The target is the crossover junction endodeoxyribonuclease RuvC from Gammaproteobacteria, possibly just one domain of it: MAVILGVDPGSKITGYGIIKYCHHKITYITSQKIILNKYIFNERLKNIYSYTKSIIFEFNPKYFVIEKVFFYKNASSALKLNQASCAAILAAINSNISVFEYTSSKIKKLISGNGRSKKLKIKNRVCKILNLSCKNIQIDESDALAAAITHCFYI

The starting design is a 67-residue minibinder: GDSDDGDSDEKKKKNEAKALKEQVKFAKALRKAIAAQKKDPNSKEFRKALRKAEEAFERYYNALKKL

Structure prediction before any mutation:
Amino acid sequence: MAVILGVDPGSKITGYGIIKYCHHKITYITSQKIILNKYIFNERLKNIYSYTKSIIFEFNPKYFVIEKVFFYKNASSALKLNQASCAAILAAINSNISVFEYTSSKIKKLISGNGRSKKLKIKNRVCKILNLSCKNIQIDESDALAAAITHCFYI
Amino acid sequence: GDSDDGDSDEKKKKNEAKALKEQVKFAKALRKAIAAQKKDPNSKEFRKALRKAEEAFERYYNALKKL
């Protein structure tokens, strides 16, 4: 039995998804998001770090799973996206939780069978896998859950 | 080219370059810490790598303040 935390990093909104994996059964625990767009850049980093630490403390996951993020020369856009990833990862290693990264195409392929699937298709597949009503799940949450589910195929 | 000496433009470019450089250093330090953790989460190597990642975090945070 393993509790898995998935993270969808974003500088405006960061999503969190928590599942349980036991004997090949994937069970939804919860999903959440934090809205950061009203904070200045460095405060977003601090908030992502602190919130991620609190999630880890509450749910005590065995695995932390995040989408692998590539760095870009566009400093404004790339900095915001990378700060969310970096802050969340630092929180995990500070909490001595094992960190795993998967590319967007890997997550999409495992969830939907197609590495180029649109976000709505991924959301629908996640909800079906977890037996959830999709009207209650936001895109950032379903992306985080998708990352967590992906890790189940490797443990 | 020639001096575009809006001190503001040069300072902005410098601050953006610094923030990007610190972001790359932080990402590299994090990757080293992840690798060391997987090897042995109780090792001196991991504790050192984690400390370096925390220091890189602080420099990156400070560079972001200037944007």

The site centres on two helical stretches of the target, Phe41 to Tyr49 and Leu79 to Asn94. The second offers a largely nonpolar surface of Cys86, Ile89, Leu90 and Ile93, and leads through a loop to a strand carrying Val99 and Glu101. The binder's first helix runs from target Leu79 to this strand, where binder Arg31 forms a salt bridge with Glu101. Its second helix stretches from target Asn94 back toward Phe41.

All structures here are predictions, and every effect on binding is judged by scoring those modelled interfaces, without any measurement.

## Mutant 1: Ile34Leu

Binder Ile34, in the first helix, rests against target Ile89 and Val99. With leucine in its place, the design scores above the start and becomes the running best.

Leu34 touches the same two residues, so its contacts alone do not explain the gain. Nearby, binder Gln37 and Phe46 now reach target Ile93, while a few contacts farther away disappear. Leucine branches farther from the backbone and suits helices better, which may let this end of the interface settle.

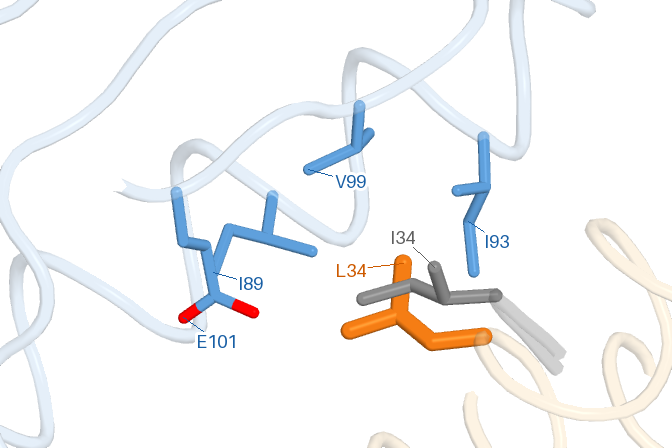
Ile34Leu beside target Ile89, Ile93, Val99 and Glu101, with the old side chain gray, the new one orange and target residues blue. Each close-up shows one of several predicted models, with close polar atoms joined by dashes; the text goes by what most predictions agree on, which may be fewer bonds.

## Mutant 2: Phe26Met, Leu30Phe, Glu54Lys, Tyr61Ile

Binder Phe26 and Leu30 both touch target Cys86 and Leu90, and Leu30 also meets Ile89. On the second helix, Glu54 hydrogen bonds to target Asn94, while Tyr61 lies against target Asn42 and Lys46 and hydrogen bonds to Glu43. Together, the four swaps are predicted to destabilize the complex severely, and none is kept.

The binder can no longer be placed reliably, so there are no new contacts to read. Crowding at position 30 or the loss of polar partners could contribute, but the effects cannot be separated.

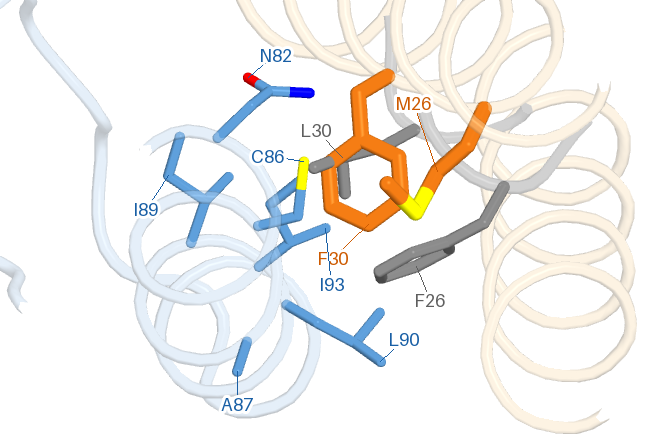
Leu30Phe and Phe26Met near target Cys86, Ile89, Leu90 and Ile93.

## Mutant 3: Gln23Leu, Phe26Leu, Leu50Arg, Tyr60Trp

In the running best, binder Gln23 touches target Leu79 and Gln83, Phe26 covers Cys86 and Leu90, and Leu50 meets Ile93 and Asn94. Binder Tyr60 lies on target Leu45 and hydrogen bonds to Gln83. Predicted binding is much weaker for this mutant, which is set aside.

Leu23 loses target Leu79, Leu26 loses Leu90, and Trp60 keeps its neighbours but not the hydrogen bond. Arg50 adds a hydrogen bond to target Asn96, yet brings a charge against nonpolar Ile93. Thinner hydrophobic packing is a plausible cause, though no single swap can be blamed.

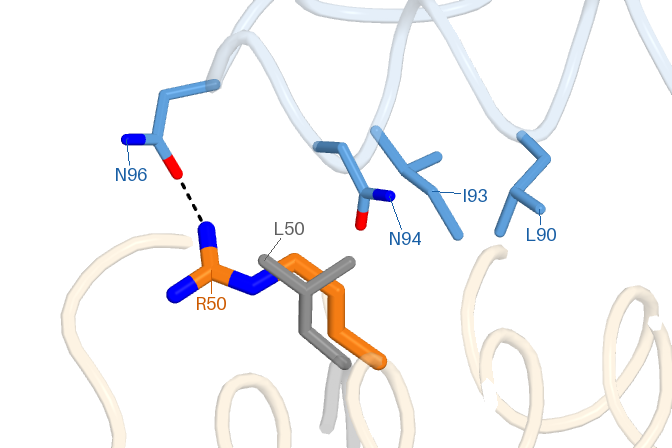
Leu50Arg among target Leu90, Ile93, Asn94 and Asn96.

## Mutant 4: Leu30Gln

Binder Leu30 sits mid-interface, against target Cys86, Ile89 and Leu90. The glutamine version underperforms in silico, so the running best stands.

Gln30 still touches Cys86 and Ile89 and hydrogen bonds to the Cys86 backbone, but no longer reaches Leu90. Burying an amide means stripping away its water, and one hydrogen bond probably does not repay that cost in such oily surroundings.

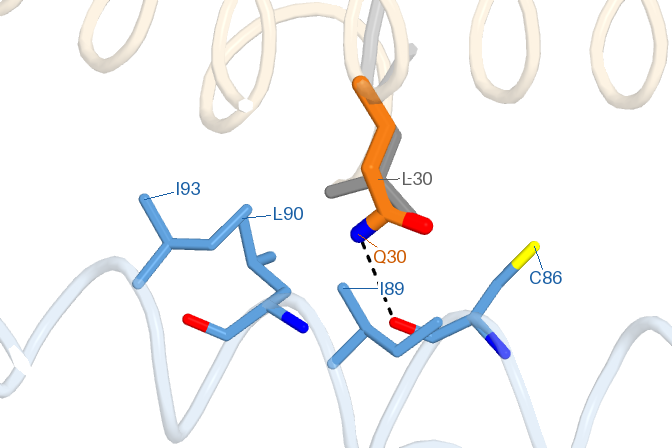
Leu30Gln facing target Cys86, Ile89, Leu90 and Ile93.

## Mutant 5: Leu30Val

The same leucine, on target Cys86, Ile89 and Leu90, now becomes valine. This mutant is predicted to bind more tightly and takes over as the running best.

Val30 keeps Cys86 and Ile89 but falls short of Leu90, and binder Phe26 and Leu34 each shed a contact too. Fewer contacts need not mean a poorer fit: a compact, nonpolar side chain may sit more comfortably where the helices approach closely. Glutamine touches the same pair, suggesting that size and polarity account for the difference.

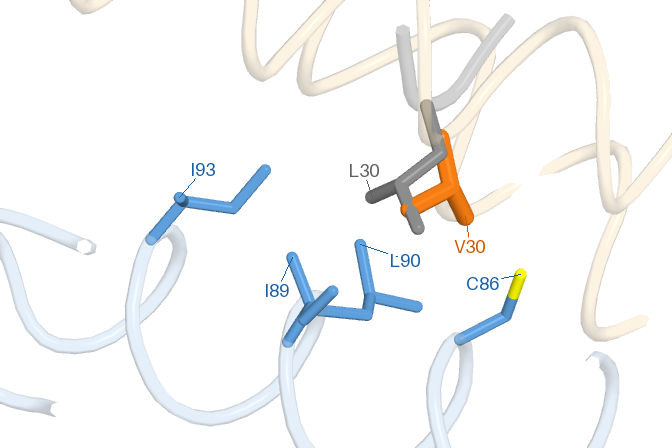
Leu30Val with target Cys86, Ile89, Leu90 and Ile93.

## Mutant 6: Ser3Gly, Gln23Ile, Lys28Arg, Gln37His

Binder Ser3 and Lys28 have no lasting contact with the target. Gln23 touches target Leu79 and Gln83, while Gln37 leans on Ile93 and hydrogen bonds to the Ile97 backbone. The mutant scores about level with the running best and is not adopted.

Gly3 and Arg28 stay clear of the target, and Ile23 keeps both neighbours. His37 retains target Ile93 and moves its hydrogen bond to Asn96. These look like even exchanges, although opposing effects could be cancelling.

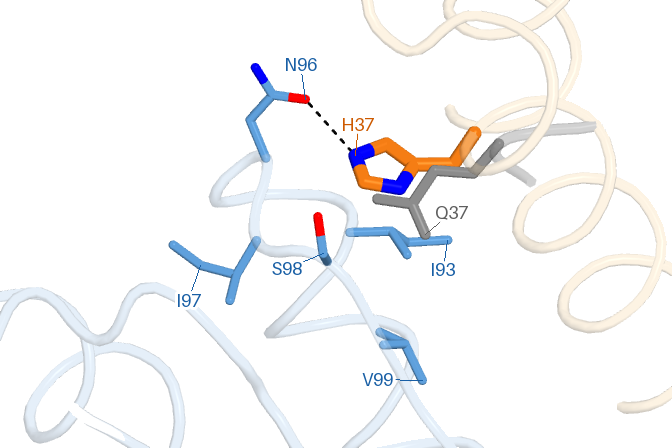
Gln37His beside target Ile93, Asn96, Ile97, Ser98 and Val99.

## Mutant 7: Asp2Pro

Asp2 lies in the binder's N-terminal loop and has no regular partner on the target. Predicted binding is essentially unchanged with proline, and the running best stays.

Pro2 also remains out of contact, presumably too remote for its rigidity or the lost charge to matter.

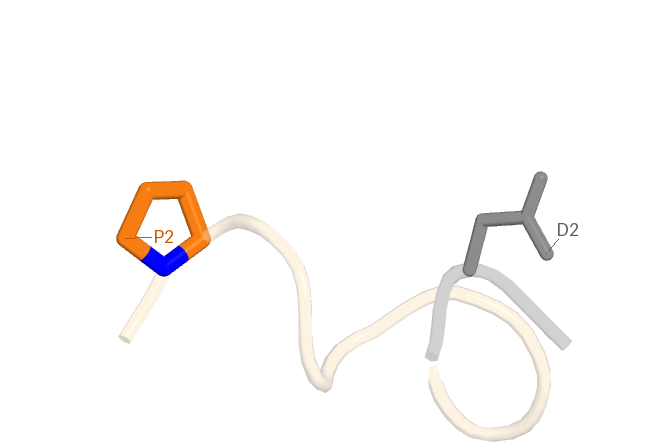
Asp2Pro, with the old binder laid onto the new pose and no target residue near enough to draw.

## Mutant 8: Phe26Pro

Binder Phe26, in the first helix, rests its ring on target Cys86. The proline mutant scores far below the running best and is dropped.

Pro26 holds no contact with the target, and binder Phe57 shifts from target Leu45 and Tyr49 toward Cys86 and Ala87. Removing the ring probably leaves a gap that the interface rearranges to fill. Proline also lacks a backbone NH and may distort the helix.

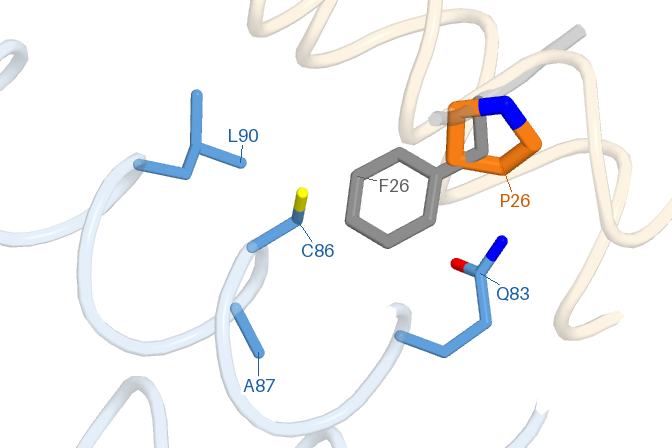
Phe26Pro near target Gln83, Cys86, Ala87 and Leu90.

## Mutant 9: Lys11Glu, Gln23Glu, Ala27Pro, Gln37His

Binder Lys11 has no stable target partner, and Gln23 touches target Leu79 and Gln83. Ala27 only grazes target Asn82, Gln83 and Cys86, while Gln37 contacts Ile93 and the Ile97 backbone. The combination is predicted to stabilize the complex, and all four swaps enter the running best.

Glu11 stays away from the target. Glu23 gives up Leu79 but makes a backbone hydrogen bond with target Gln83, against which Pro27 and Phe26 now nestle. His37 again touches target Ile93 and hydrogen bonds to Asn96. Since it made those contacts in mutant 6 without a net gain, the fit around Gln83 is a tempting explanation, but no swap is isolated. The model evidently accommodates a proline at this spot in the helix.

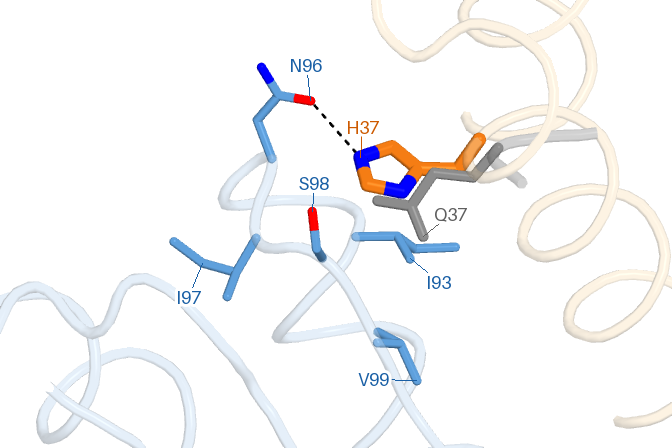
Gln37His alongside target Ile93, Asn96, Ile97, Ser98 and Val99.

## Mutant 10: Leu64Asn

Near the end of the second helix, binder Leu64 touches target Phe41 and Asn42. With asparagine there, the design is predicted to bind more weakly, so leucine stays.

Asn64 keeps Asn42 but loses Phe41. A short, polar side chain is probably a poor cover for that aromatic ring.

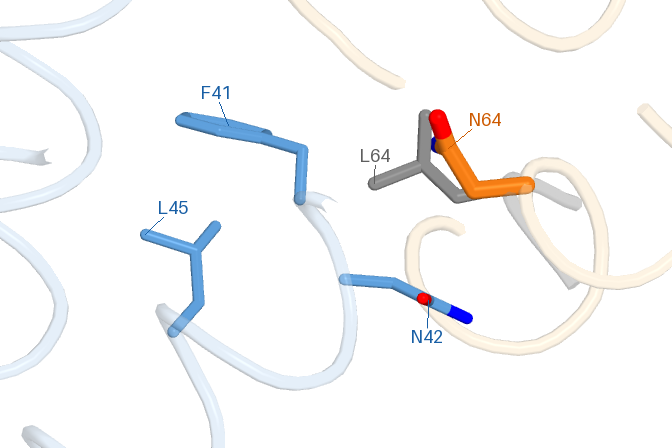
Leu64Asn near target Phe41, Asn42 and Leu45.

## Mutant 11: Leu64Trp

Tryptophan now replaces the leucine that contacts target Phe41 and Asn42. This mutant underperforms the running best in silico and is not kept.

Trp64, like Asn64, touches only Asn42. Being hydrophobic is apparently not enough: leucine seems to have the shape to meet Phe41, whereas the broad, rigid indole does not.

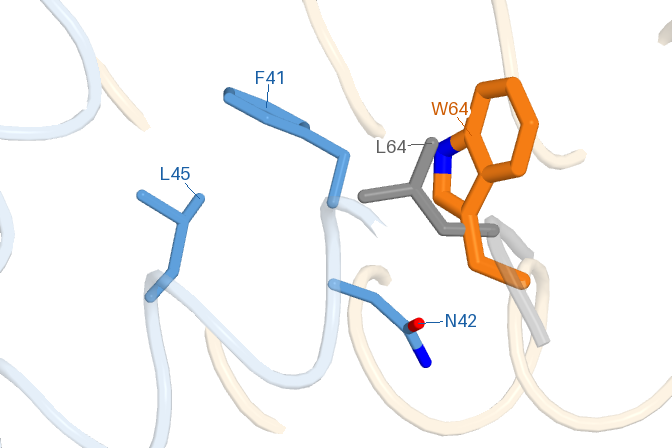
Leu64Trp near target Phe41, Asn42 and Leu45.

## Mutant 12: Val30Tyr

In the current model, binder Val30 touches target Cys86, Ile89 and Leu90. Tyrosine is predicted to destabilize the complex greatly, and valine is retained.

Tyr30 contacts Cys86 and Ile89 but misses Leu90, while binder Phe26 moves from target Gln83 toward Leu90. The large ring likely crowds a tight space. That fits valine scoring above leucine, and may bear on the phenylalanine in mutant 2.

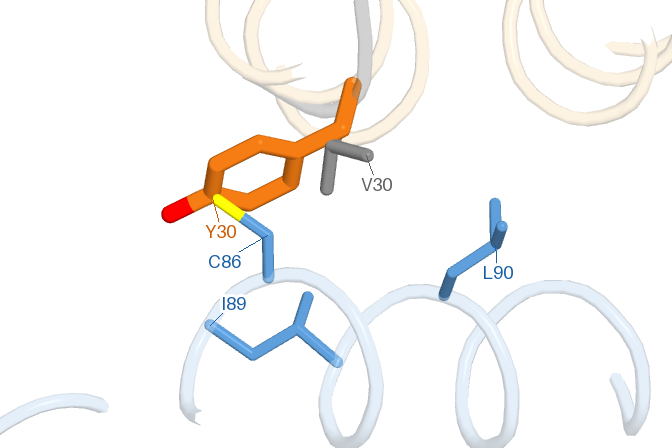
Val30Tyr against target Cys86, Ile89 and Leu90.

## Mutant 13: Leu34Glu

Binder Leu34 lies against target Ile89 and Val99. Swapping in glutamate makes little difference to predicted binding, so the running best is unchanged.

Glu34 keeps both contacts, despite bringing its negative charge near target Glu101. Its methylene groups may supply the packing while the carboxylate faces water. Leucine and glutamate both favor helices and lack isoleucine's branch next to the backbone, so shape may matter more than polarity here.

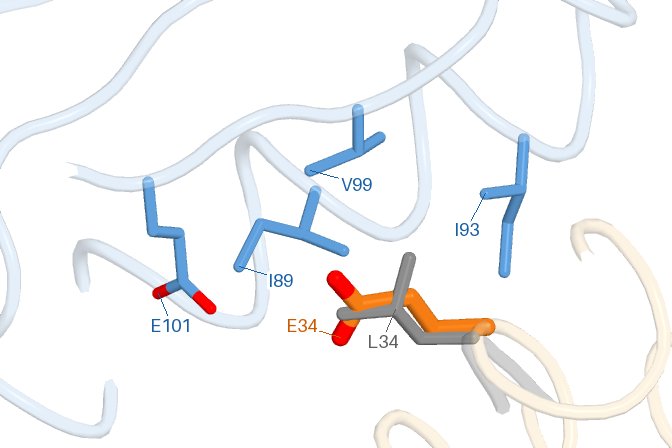
Leu34Glu beside target Ile89, Ile93, Val99 and Glu101.

## Mutant 14: Phe57Pro

Binder Phe57, in the second helix, spans both target helices by touching Leu45, Tyr49 and Leu90. Predicted binding is far weaker with proline, and the swap is discarded.

Pro57 keeps none of these contacts. Binder Phe26 shifts toward the vacated surface, and Tyr61 loses its hydrogen bonds with target Asn42 and Glu43. The missing ring and a disturbed helix probably both contribute, though proline cannot distinguish the two.

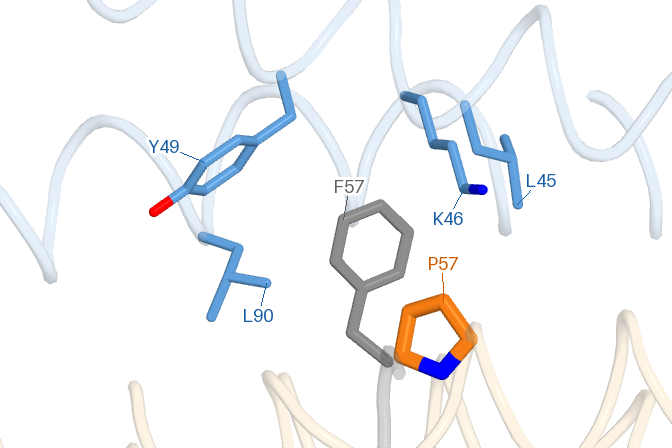
Phe57Pro facing target Leu45, Lys46, Tyr49 and Leu90.

## Mutant 15: Tyr60Thr

Binder Tyr60 rests against target Leu45 and Gln83. The threonine mutant performs about as well as the running best in silico and does not replace it.

Thr60 merely brushes those residues, while binder Glu23 adds packing against Gln83 and changes how it hydrogen bonds there. Either the ring contributes little or these adjustments compensate for it.

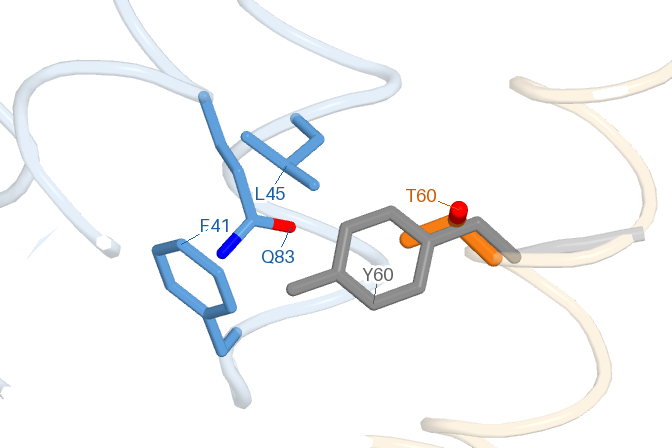
Tyr60Thr near target Phe41, Leu45 and Gln83.

## Mutant 16: Tyr60Phe

This swap removes just the hydroxyl from the tyrosine lying on target Leu45 and Gln83. The mutant scores on a par with the running best, so tyrosine remains.

Phe60 keeps both contacts and adds target Phe41, while binder Pro27 loses touch with Gln83. Taken with threonine, this suggests that neither hydroxyl nor ring is essential.

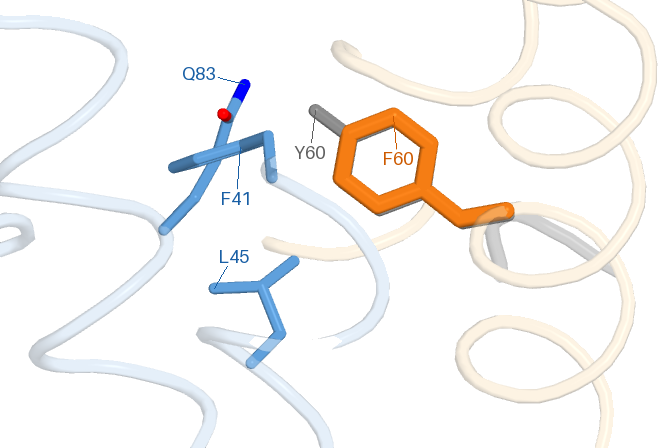
Tyr60Phe near target Phe41, Leu45 and Gln83.

## What this target wants

The overall best is mutant 9, carrying Lys11Glu, Gln23Glu, Ala27Pro, Leu30Val, Ile34Leu and Gln37His. It scores far above the start, and its interface is predicted with confidence.

Its sequence is: GDSDDGDSDEEKKKNEAKALKEEVKFPKAVRKALAAHKKDPNSKEFRKALRKAEEAFERYYNALKKL

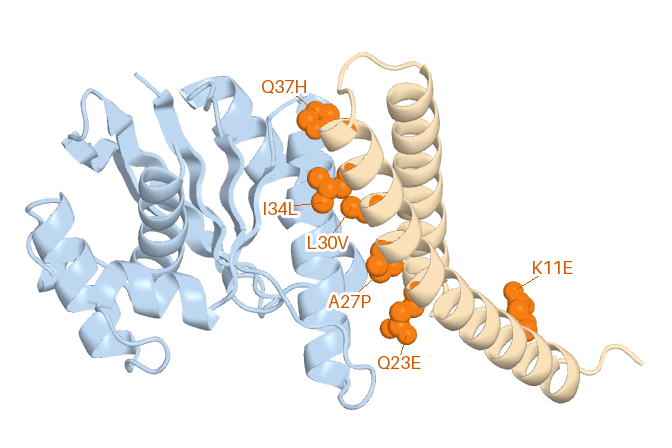
The final complex, with the target pale blue, the binder pale orange and side chains that differ from the start as orange spheres.

The predictions favor a closely fitted hydrophobic centre. Binder position 30 does best with small, nonpolar valine against target Cys86, Ile89 and Leu90. Around it, Phe26 covers target Gln83 and Cys86, and Phe57 bridges Leu45, Tyr49 and Leu90, although each was tested alone only against proline. At binder position 64, leucine is preferred for meeting target Phe41.

Polar contacts frame this centre, pairing binder Glu23 with target Gln83, Arg31 with Glu101, His37 with Asn96, Glu54 with Asn94, and Tyr61 with Asn42 and Glu43. Their individual worth is untested. Other positions are more forgiving: 34 favors leucine over isoleucine but accepts glutamate, and 60 takes tyrosine, phenylalanine or threonine.

The models argue against bulky or polar side chains at binder position 30, proline at 26 or 57, and replacements at 64 that lose touch with target Phe41.